The target, a PemK/MazF family toxin from a type II toxin-antitoxin system of Actinomycetes: MQYAVEVDGEPDPGEVVWGWVPYEDDPTRGKDRPVLLLAHHDSEWVGLMLSSQDHTRDPEREARHGRHWMDVGAGGWDREGRPSEVRLDRLLRLDDASIRREGAALPRPVFDQVVARAKQFHDLG

The starting binder, a nanobody: QLQLVESGGGLVQAGGSMRLSCAASRNVGGMFVGWHRQAPGKQRELVAKILEDRASYADSVKGRFTISRDNTKNTVYLQMNSLKVEDTAVYYCAAESILTRETYWGQGTQVTVSS

Computed backbone of the complex, before any changes:
């Protein structure tokens, strides 16, 4: 096992935290959402938002609006145990001080697939 | 490969404005793209950077400079207003990959602010 998340340390790639996510069409407003952490840069995390709504039901409609989703299953970030989706096409920046950790993470194989899929939309390296 | 080409530099009087452009050879969505500058005898410093629609600025330029991008043209802009003599520098465009941190640099464009 090369992948683990520790609540009492620094956040890690693959951890799901809570943070404020601005709306794309009105950045003065937003919503607190689960966010998958990908990488840390200069006291900020880059991440992808999660949602419990099923956007994969009509992926062509979502794609026409530039939104691309992947199922990631359920986990500790959703107290009701609902399956979640990750939005692949929108990268988020979260300041270290603004995130709230609850010790939840994606399973490593799911995280690896999210990264692979996200590379179709972003030059992540 | 990713190539970055800066343009828009030149001579401007203090108090004036100038817009720099950085044309990328391909889509740079999902990368940090930014402007650095290096004045004679000084270390290169970050001026502004943008990822998606969120920008960050050095304290010395806040309120005067604005970074923006047009993904349809693969171009990043730096609008520089209220220019000061101390803004004189070579300005470099840079793009940084999020996971690997590999950084691609342009060759720079000279900005000279005269009093």
């Amino acid at each position: 096992m090369q992948y683990a998340v520790e609540v009492d340390g620094e956040p890690d790639p693959g951890e799901v935290v809570w943070g404020w996510v601005p709306y794309e069409d009105d950045p003065t407003r937003g919503k607190d959402r689960p966010v998958l952490l990908l990488a840390h840069h200069d006291s900020e995390w880059v991440g992808l938002m999660l949602s419990s709504q099923d956007h994969t039901r009509d992926p062509e409609r979502e794609a026409r609006h530039g939104r691309h989703w992947m199922d990631v299953g359920a986990g500790g970030w959703d107290r009701e145990g609902r399956p979640s989706e990750v939005r692949l096409d929108r990268l988020l920046r979260l300041d270290d001080a603004s995130i709230r950790r609850e010790g939840a993470a994606l399973p490593r194989p799911v995280f690896d697939q999210v990264v692979a899929r996200a590379k179709q939309f972003h030059d992540l390296g | 490969q990713l190539q970055l080409v800066e343009s828009g530099g030149g001579l401007v009087q203090a108090g004036g404005s100038m817009r720099l452009s950085c044309a990328a050879s391909r889509n740079v969505g999902g990368m940090f793209v930014g402007w650095h500058r290096q004045a004679p005898g000084k270390q290169r410093e970050l001026v502004a950077k943008i990822l998606e629609d969120r920008a960050s600025y050095a304290d010395s330029v806040k309120g005067r400079f604005t970074i923006s991008r047009d993904n349809t043209k693969n171009t990043v802009y730096l609008q520089m207003n209220s220019l000061k003599v101390e803004d004189t520098a070579v300005y470099y465009c840079a793009a940084e990959s999020i996971l690997t941190r590999e950084t691609y640099w342009g060759q720079g464009t000279q900005v000279t602010v005269s009093s």

The site spans the toxin's strands around His41, Val46 and Arg93, nearby loops, and the tail from His122 to Gly125. All three binding loops of the nanobody, CDR1 to CDR3, reach it. Numbering runs sequentially along each chain and follows no antibody scheme.

Every structure and shift in binding here is a computer prediction, not an observation. Each design is built on and compared with the template, the best design so far.

## Position 26

What happens when the binder's CDR1 changes arginine 26 to threonine?

The modelled interaction gets weaker, and the template stays. Arg26 forms a salt bridge with the toxin's Asp123, which a short, neutral threonine cannot supply. That loss is a likely cause, though the new design has no reliable pose to inspect.

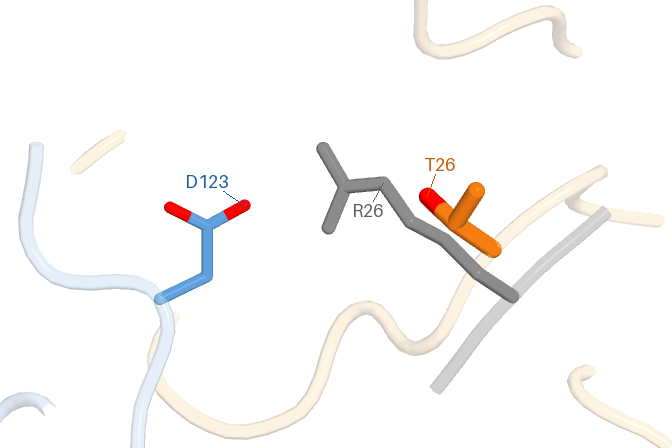
Arginine 26 to threonine beside the toxin's Asp123, with the old side chain gray, the new one orange and target residues blue. The close-ups each come from a single predicted structure, whose polar contacts are dashed; the text counts only contacts that most of the models share.

## Position 98

What comes of changing isoleucine 98 to valine in CDR3?

This is a better predicted binder and becomes the template. Both residues rest against the toxin's Val46 and Leu124 and hydrogen-bond to its His41 through their backbone. The unchanged contacts do not explain the gain; valine, one carbon smaller, may simply fit more easily.

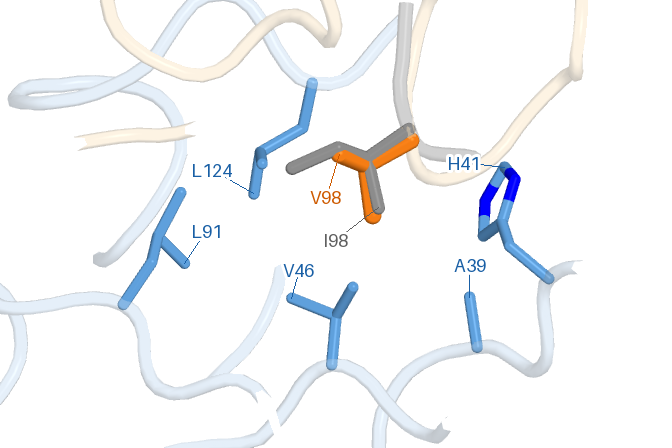
Isoleucine 98 to valine among the toxin's His41, Val46 and Leu124.

## Positions 51 and 98

How does leucine 51 to proline in CDR2 fare alongside valine 98 to isoleucine?

Predicted binding is far weaker, so neither is kept. Leu51 lies against the toxin's Val46 and Arg93, and Val98 against its Val46 and Leu124; their replacements cannot be placed with confidence. Isoleucine is already the less favored residue at 98, and proline may add to the cost by distorting CDR2.

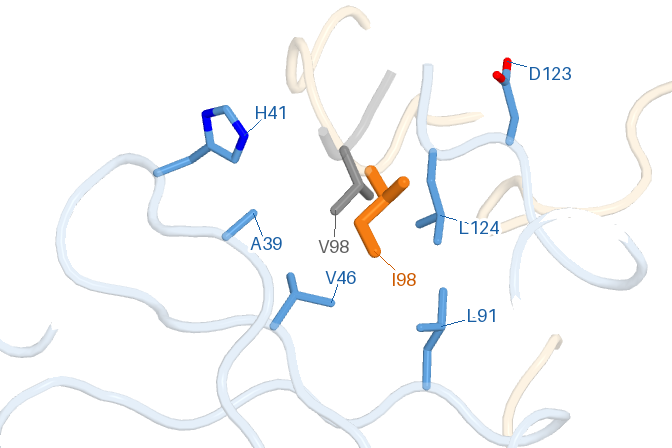
Valine 98 to isoleucine near the toxin's His41, Val46 and Leu124.

## Positions 30 and 101

What about glycine 30 to phenylalanine in CDR1, with arginine 101 to glutamine in CDR3?

The pair makes a much poorer predicted binder, with no dependable pose. In the template, Gly30 grazes the toxin's Leu91 and tail, while Arg101 meets its His41 and hydrogen-bonds to its His40 backbone. A ring may not fit at 30, but either change could be responsible.

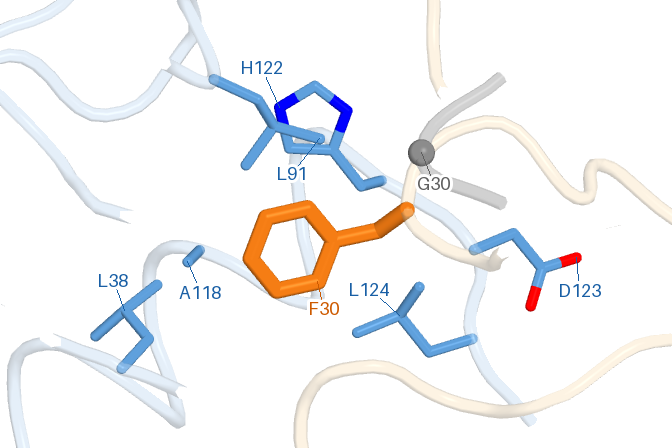
Glycine 30 to phenylalanine by the toxin's Leu91, His122, Asp123 and Leu124.

## Positions 54 and 96

What follows from arginine 54 to glutamine in CDR2 and glutamate 96 to valine in CDR3?

The modelled interaction is about the same, and the template stands. Gln54 gives up arginine's salt bridge to the toxin's Asp95, but stays against its Arg93 and hydrogen-bonds to its backbone at Leu91 and Arg93. Val96 only brushes the toxin's His41, where Glu96 sits closely. Gains and losses may cancel.

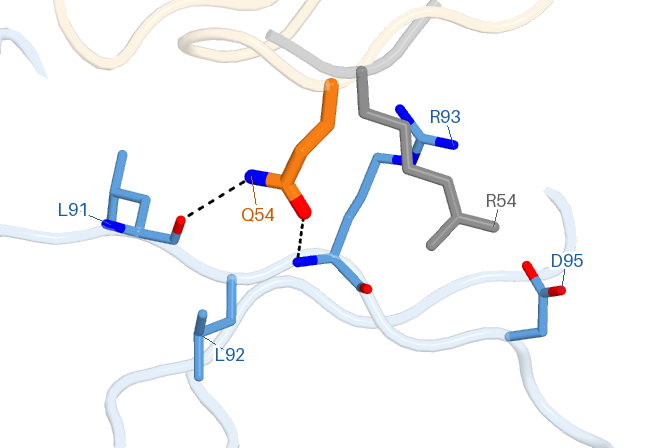
Arginine 54 to glutamine alongside the toxin's Leu91, Arg93 and Asp95.

## Positions 31 and 97

How does the binder take methionine 31 to tyrosine in CDR1 plus serine 97 to isoleucine in CDR3?

Its computed binding weakens sharply, and both changes are dropped. Met31 leans on the toxin's Asp123, and Ser97 skims its His41, Leu124 and Gly125. The bulkier replacements might crowd the tail, but their arrangement is too uncertain to tell.

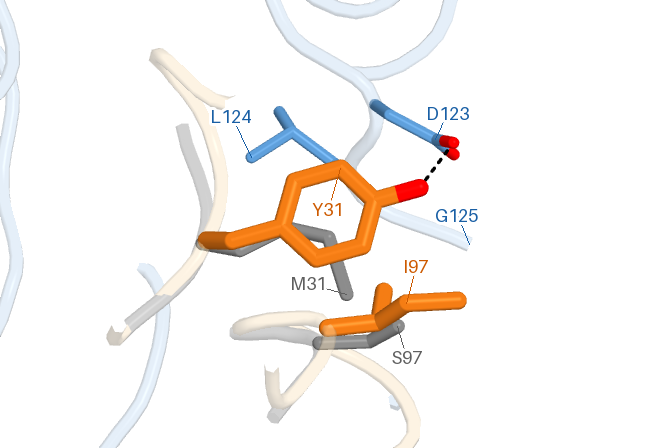
Serine 97 to isoleucine and methionine 31 to tyrosine around the toxin's Asp123, Leu124 and Gly125.

## Position 31

And methionine 31 to asparagine, with nothing else?

The result is a poorer predicted binder, so Met31 stays. Asparagine trades methionine's packing against the toxin's Asp123 for hydrogen bonds to that residue's side chain and backbone. Polar groups must shed water to form such bonds, so the exchange may not repay the lost packing.

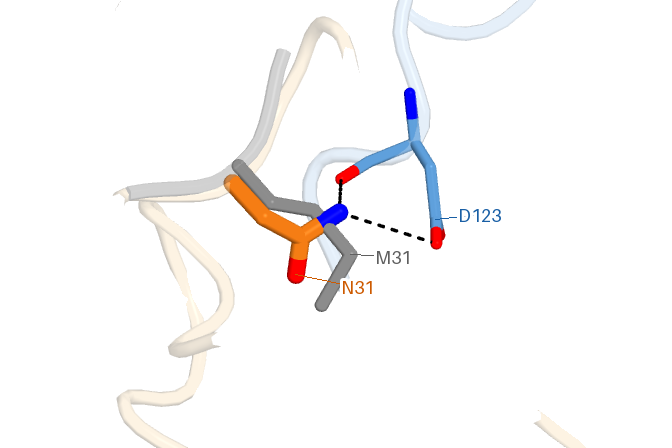
Methionine 31 to asparagine next to the toxin's Asp123.

## Positions 30 and 51

What do glycine 30 to valine and leucine 51 to tryptophan do together?

They make the modelled interaction much weaker and are set aside. No trustworthy complex emerges. Gly30 lies just off the toxin's tail and Leu51 already meets its Val46 and Arg93, so extra bulk at either position could push the surfaces apart.

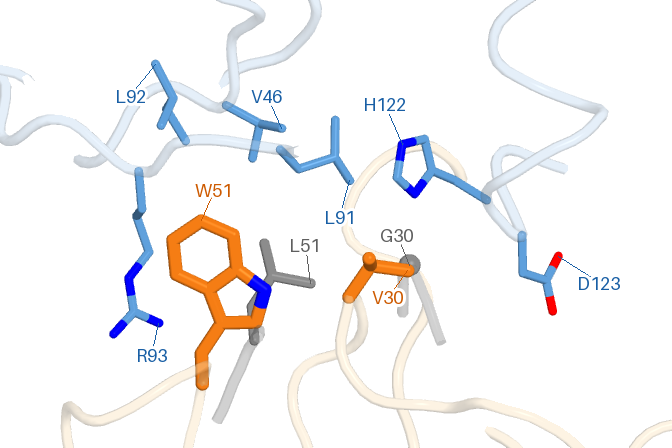
Leucine 51 to tryptophan and glycine 30 to valine with the toxin's Val46, Leu91, Arg93 and His122.

## Positions 31 and 100

Where does methionine 31 to tyrosine lead when paired with threonine 100 to serine in CDR3?

It leads to a far poorer predicted binder whose placement is unclear. The template keeps Met31 against the toxin's Asp123 and Thr100 against its Gly125. Tyr31 now features in two large losses, which casts suspicion on it without isolating it.

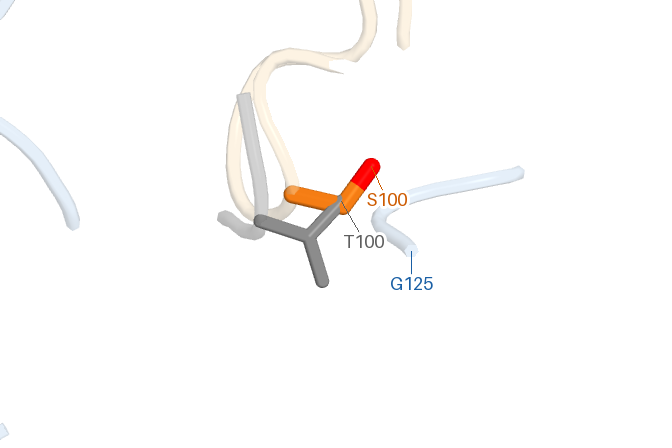
Threonine 100 to serine beside the toxin's Gly125.

## Positions 26 and 99

What is the effect of arginine 26 to asparagine, with leucine 99 to methionine in CDR3?

Modelled binding gets weaker, and neither carries forward. Met99 keeps leucine's contacts with the toxin's Leu38 and Leu124, backbone hydrogen bond included, and also reaches its Val115. Asn26, however, loses the salt bridge to the toxin's Asp123 and finds no lasting partner. As with threonine there, the missing charge is a plausible cause.

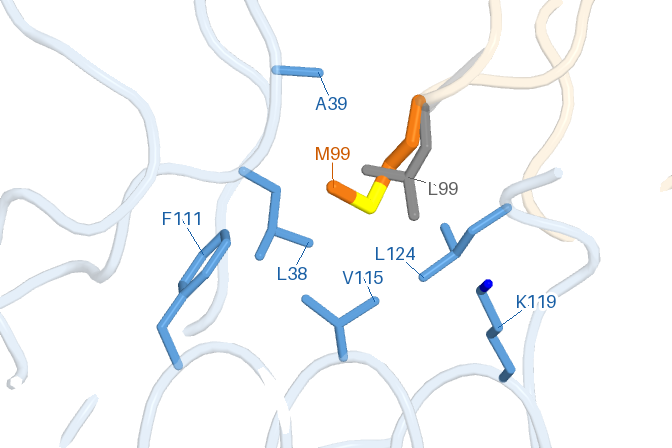
Leucine 99 to methionine among the toxin's Leu38, Val115 and Leu124.

## Positions 30 and 101

How do glycine 30 to arginine and arginine 101 to asparagine compare with the template?

The predicted interaction is far weaker, and the template holds. The new contacts cannot be read reliably. A long side chain at 30 may collide with the toxin's tail, while asparagine may be too short to reach its His40 and His41 as Arg101 does.

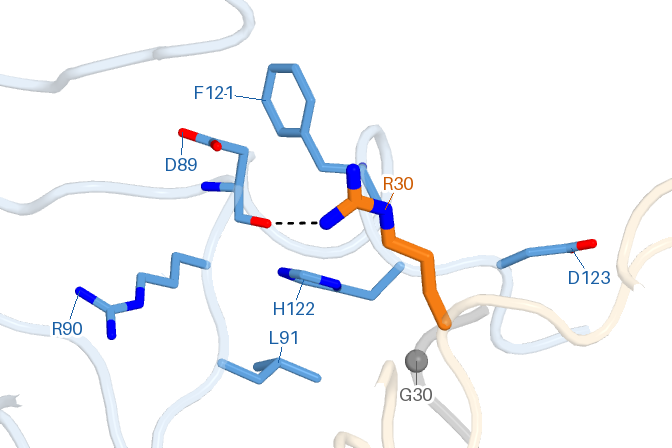
Glycine 30 to arginine near the toxin's Asp89, Leu91, His122 and Asp123.

## Positions 52 and 54

What if CDR2 changes both glutamate 52 to arginine and arginine 54 to tyrosine?

This design is a much poorer predicted binder and is not kept. Arg52 exchanges glutamate's packing against the toxin's Leu91 for hydrogen bonds to its His122 and Phe121 backbone. Tyr54 lies along the toxin's Leu92 and Arg93, but lacks arginine's bonds to its Asp95 and Arg93 backbone. These trades do not clearly account for so large a loss.

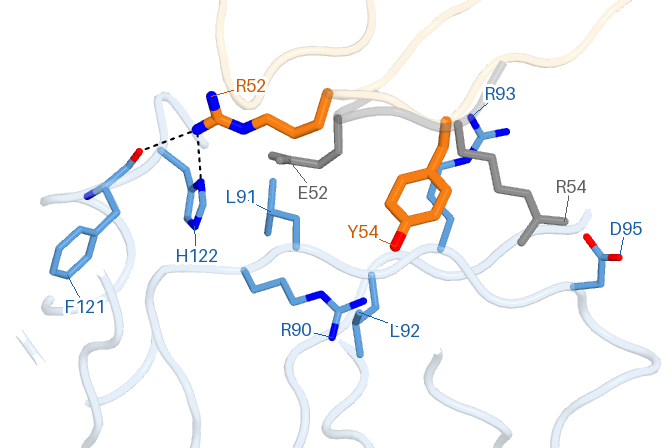
Arginine 54 to tyrosine and glutamate 52 to arginine facing the toxin's Leu91, Arg93, Asp95 and His122.

## Positions 29 and 52

How does glycine 29 to serine in CDR1 fare with glutamate 52 to glutamine?

The modelled interaction gets stronger, and both changes join Val98 in the template. Ser29 and Gln52 each hydrogen-bond to the toxin's His122, and Gln52 still rests on its Leu91. Gly29's backbone bond and Met31's packing, both with the toxin's Asp123, are lost. Neutral polar partners seem to suit the histidine, though neither change can take sole credit.

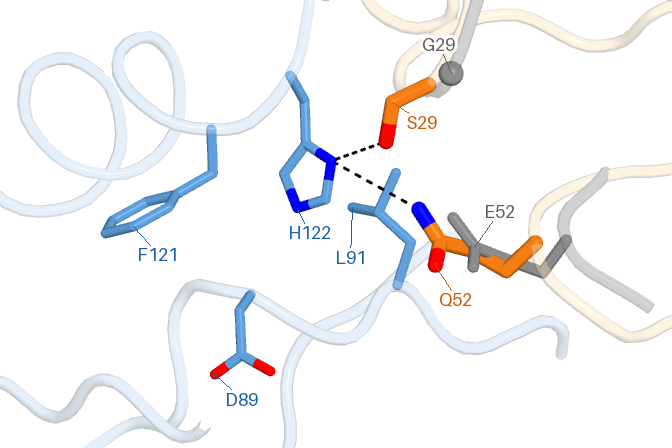
Glutamate 52 to glutamine and glycine 29 to serine around the toxin's Leu91 and His122.

## Positions 52 and 101

What comes of glutamine 52 to leucine with arginine 101 to threonine?

Computed binding falls steeply, leaving the template as it is. Leu52 spreads over the toxin's Leu91, Leu92 and Arg93 but cannot make glutamine's hydrogen bond to its His122. Thr101 hardly reaches the toxin's His41, where Arg101 packs. The binder's Phe32 also leaves the toxin's Val46, and its Lys49 loses a salt bridge to the toxin's Glu44, suggesting a wider shift.

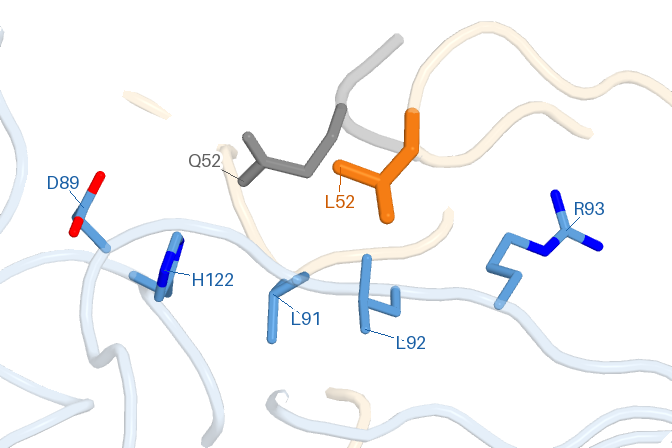
Glutamine 52 to leucine by the toxin's Leu91, Leu92, Arg93 and His122.

## Position 30

What does glycine 30 to methionine do alone?

It gives a far poorer predicted binder with no settled pose, so Gly30 stays. Although glycine only grazes the toxin's Leu91 and tail, replacing it is enough for a large loss. There may be no room for a side chain, or the loop may need glycine's backbone freedom.

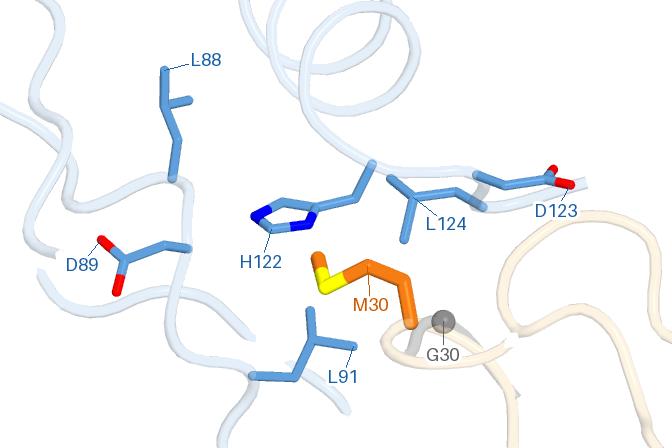
Glycine 30 to methionine amid the toxin's Leu91, His122, Asp123 and Leu124.

## Positions 32 and 54

What about phenylalanine 32 to lysine in CDR1, plus arginine 54 to tyrosine?

The modelled interaction becomes much weaker, and both are discarded. Phe32 nestles among the toxin's His41, Val46 and Arg93, where lysine would put a positive charge near another. Tyrosine cannot preserve Arg54's salt bridge to the toxin's Asp95. Without a reliable structure, these remain possible causes only.

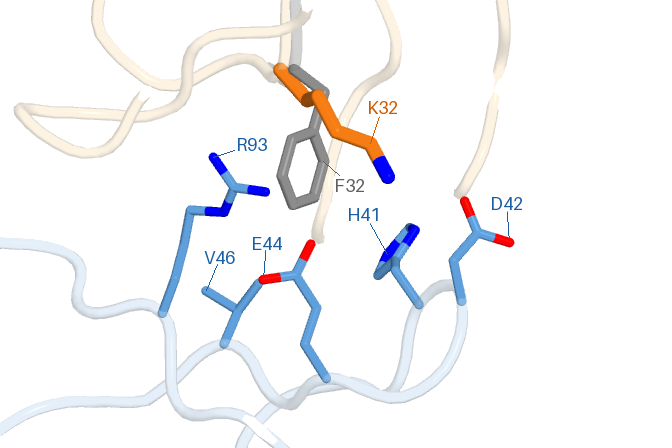
Phenylalanine 32 to lysine, laid onto the template's pose, near the toxin's His41, Val46 and Arg93.

## Positions 30 and 98

How does the binder respond to glycine 30 to leucine and valine 98 to isoleucine?

It is predicted to bind far more weakly, and the template is unchanged. Its position on the toxin is uncertain. Both changes add bulk near the toxin's Leu124, at positions where single changes favor the smaller residue, so crowding is a reasonable inference.

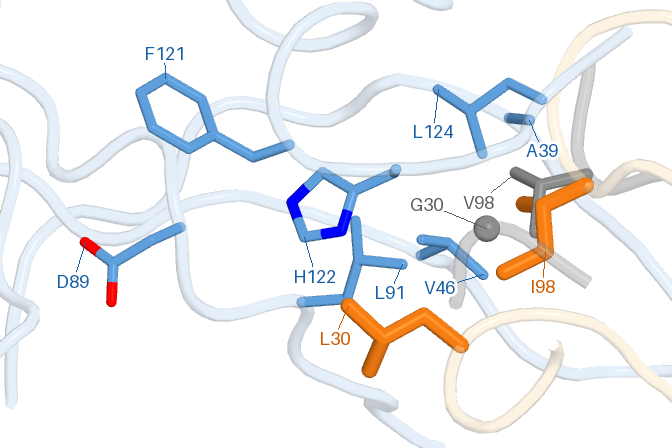
Valine 98 to isoleucine and glycine 30 to leucine with the toxin's Val46, Leu91, His122 and Leu124.

## Positions 54 and 97

What follows from arginine 54 to serine with serine 97 to threonine?

The pair yields a better predicted binder and is kept. Ser54 remains against the toxin's Arg93, bonding to it through its own backbone, but has no salt bridge to its Asp95. Thr97 presses on the toxin's Leu124 and Gly125, which serine only skims. The binder's Val98 gains a backbone bond with that leucine and Met31 returns to the toxin's Asp123, while Gln52 loses its bond to the toxin's His122. A closer fit along the tail may outweigh the losses, but the two changes cannot be separated.

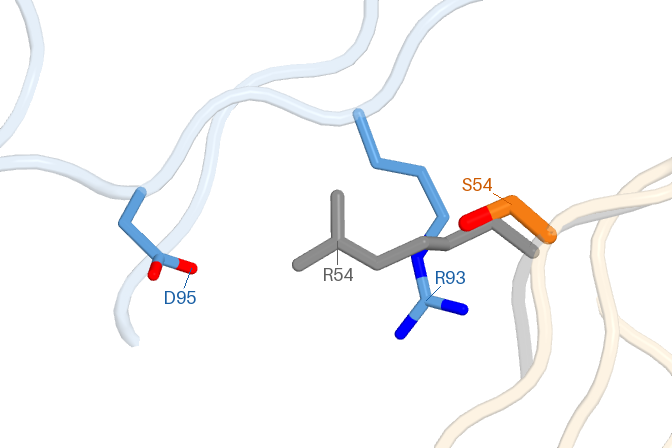
Arginine 54 to serine beside the toxin's Arg93 and Asp95.

## What the predictions favor

The best design overall, a far better predicted binder than the start, carries Ser29, Gln52, Ser54, Thr97 and Val98: QLQLVESGGGLVQAGGSMRLSCAASRNVSGMFVGWHRQAPGKQRELVAKILQDSASYADSVKGRFTISRDNTKNTVYLQMNSLKVEDTAVYYCAAETVLTRETYWGQGTQVTVSS

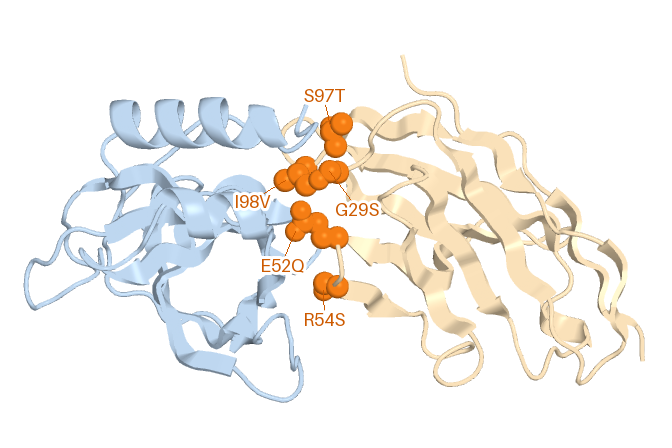
The whole final complex, with the toxin pale blue, the binder pale orange and side chains that differ from the start as orange spheres.

Along the toxin's tail, the predictions favor close packing and backbone hydrogen bonds from CDR3. The binder's Thr97, Val98 and Leu99 gather around the toxin's Leu124, with valine preferred to isoleucine at 98. The toxin's Asp123 is best met by a positive Arg26 and a flexible, nonpolar Met31.

Over the toxin's Val46 and Arg93, the favored designs keep hydrophobic Phe32 and Leu51. The binder's Lys49 pairs with the toxin's Asp42 and Glu44, and its Arg101 with the toxin's His41 and Asp42. Neutral polar residues appear to suit binder positions 29 and 52, near the toxin's His122 and Leu91, and 54 can be small and uncharged, though this evidence comes from paired changes.

The clearest thing to avoid is replacing the binder's Gly30. The predictions also disfavor losing the charge at 26 and placing asparagine at 31. Tyrosine at 31 or 54, lysine at 32, proline or tryptophan at 51, and shorter neutral residues at 101 are suspect, but appear only alongside other changes. Added hydrogen bonds or bulk do not by themselves strengthen predicted binding to this toxin.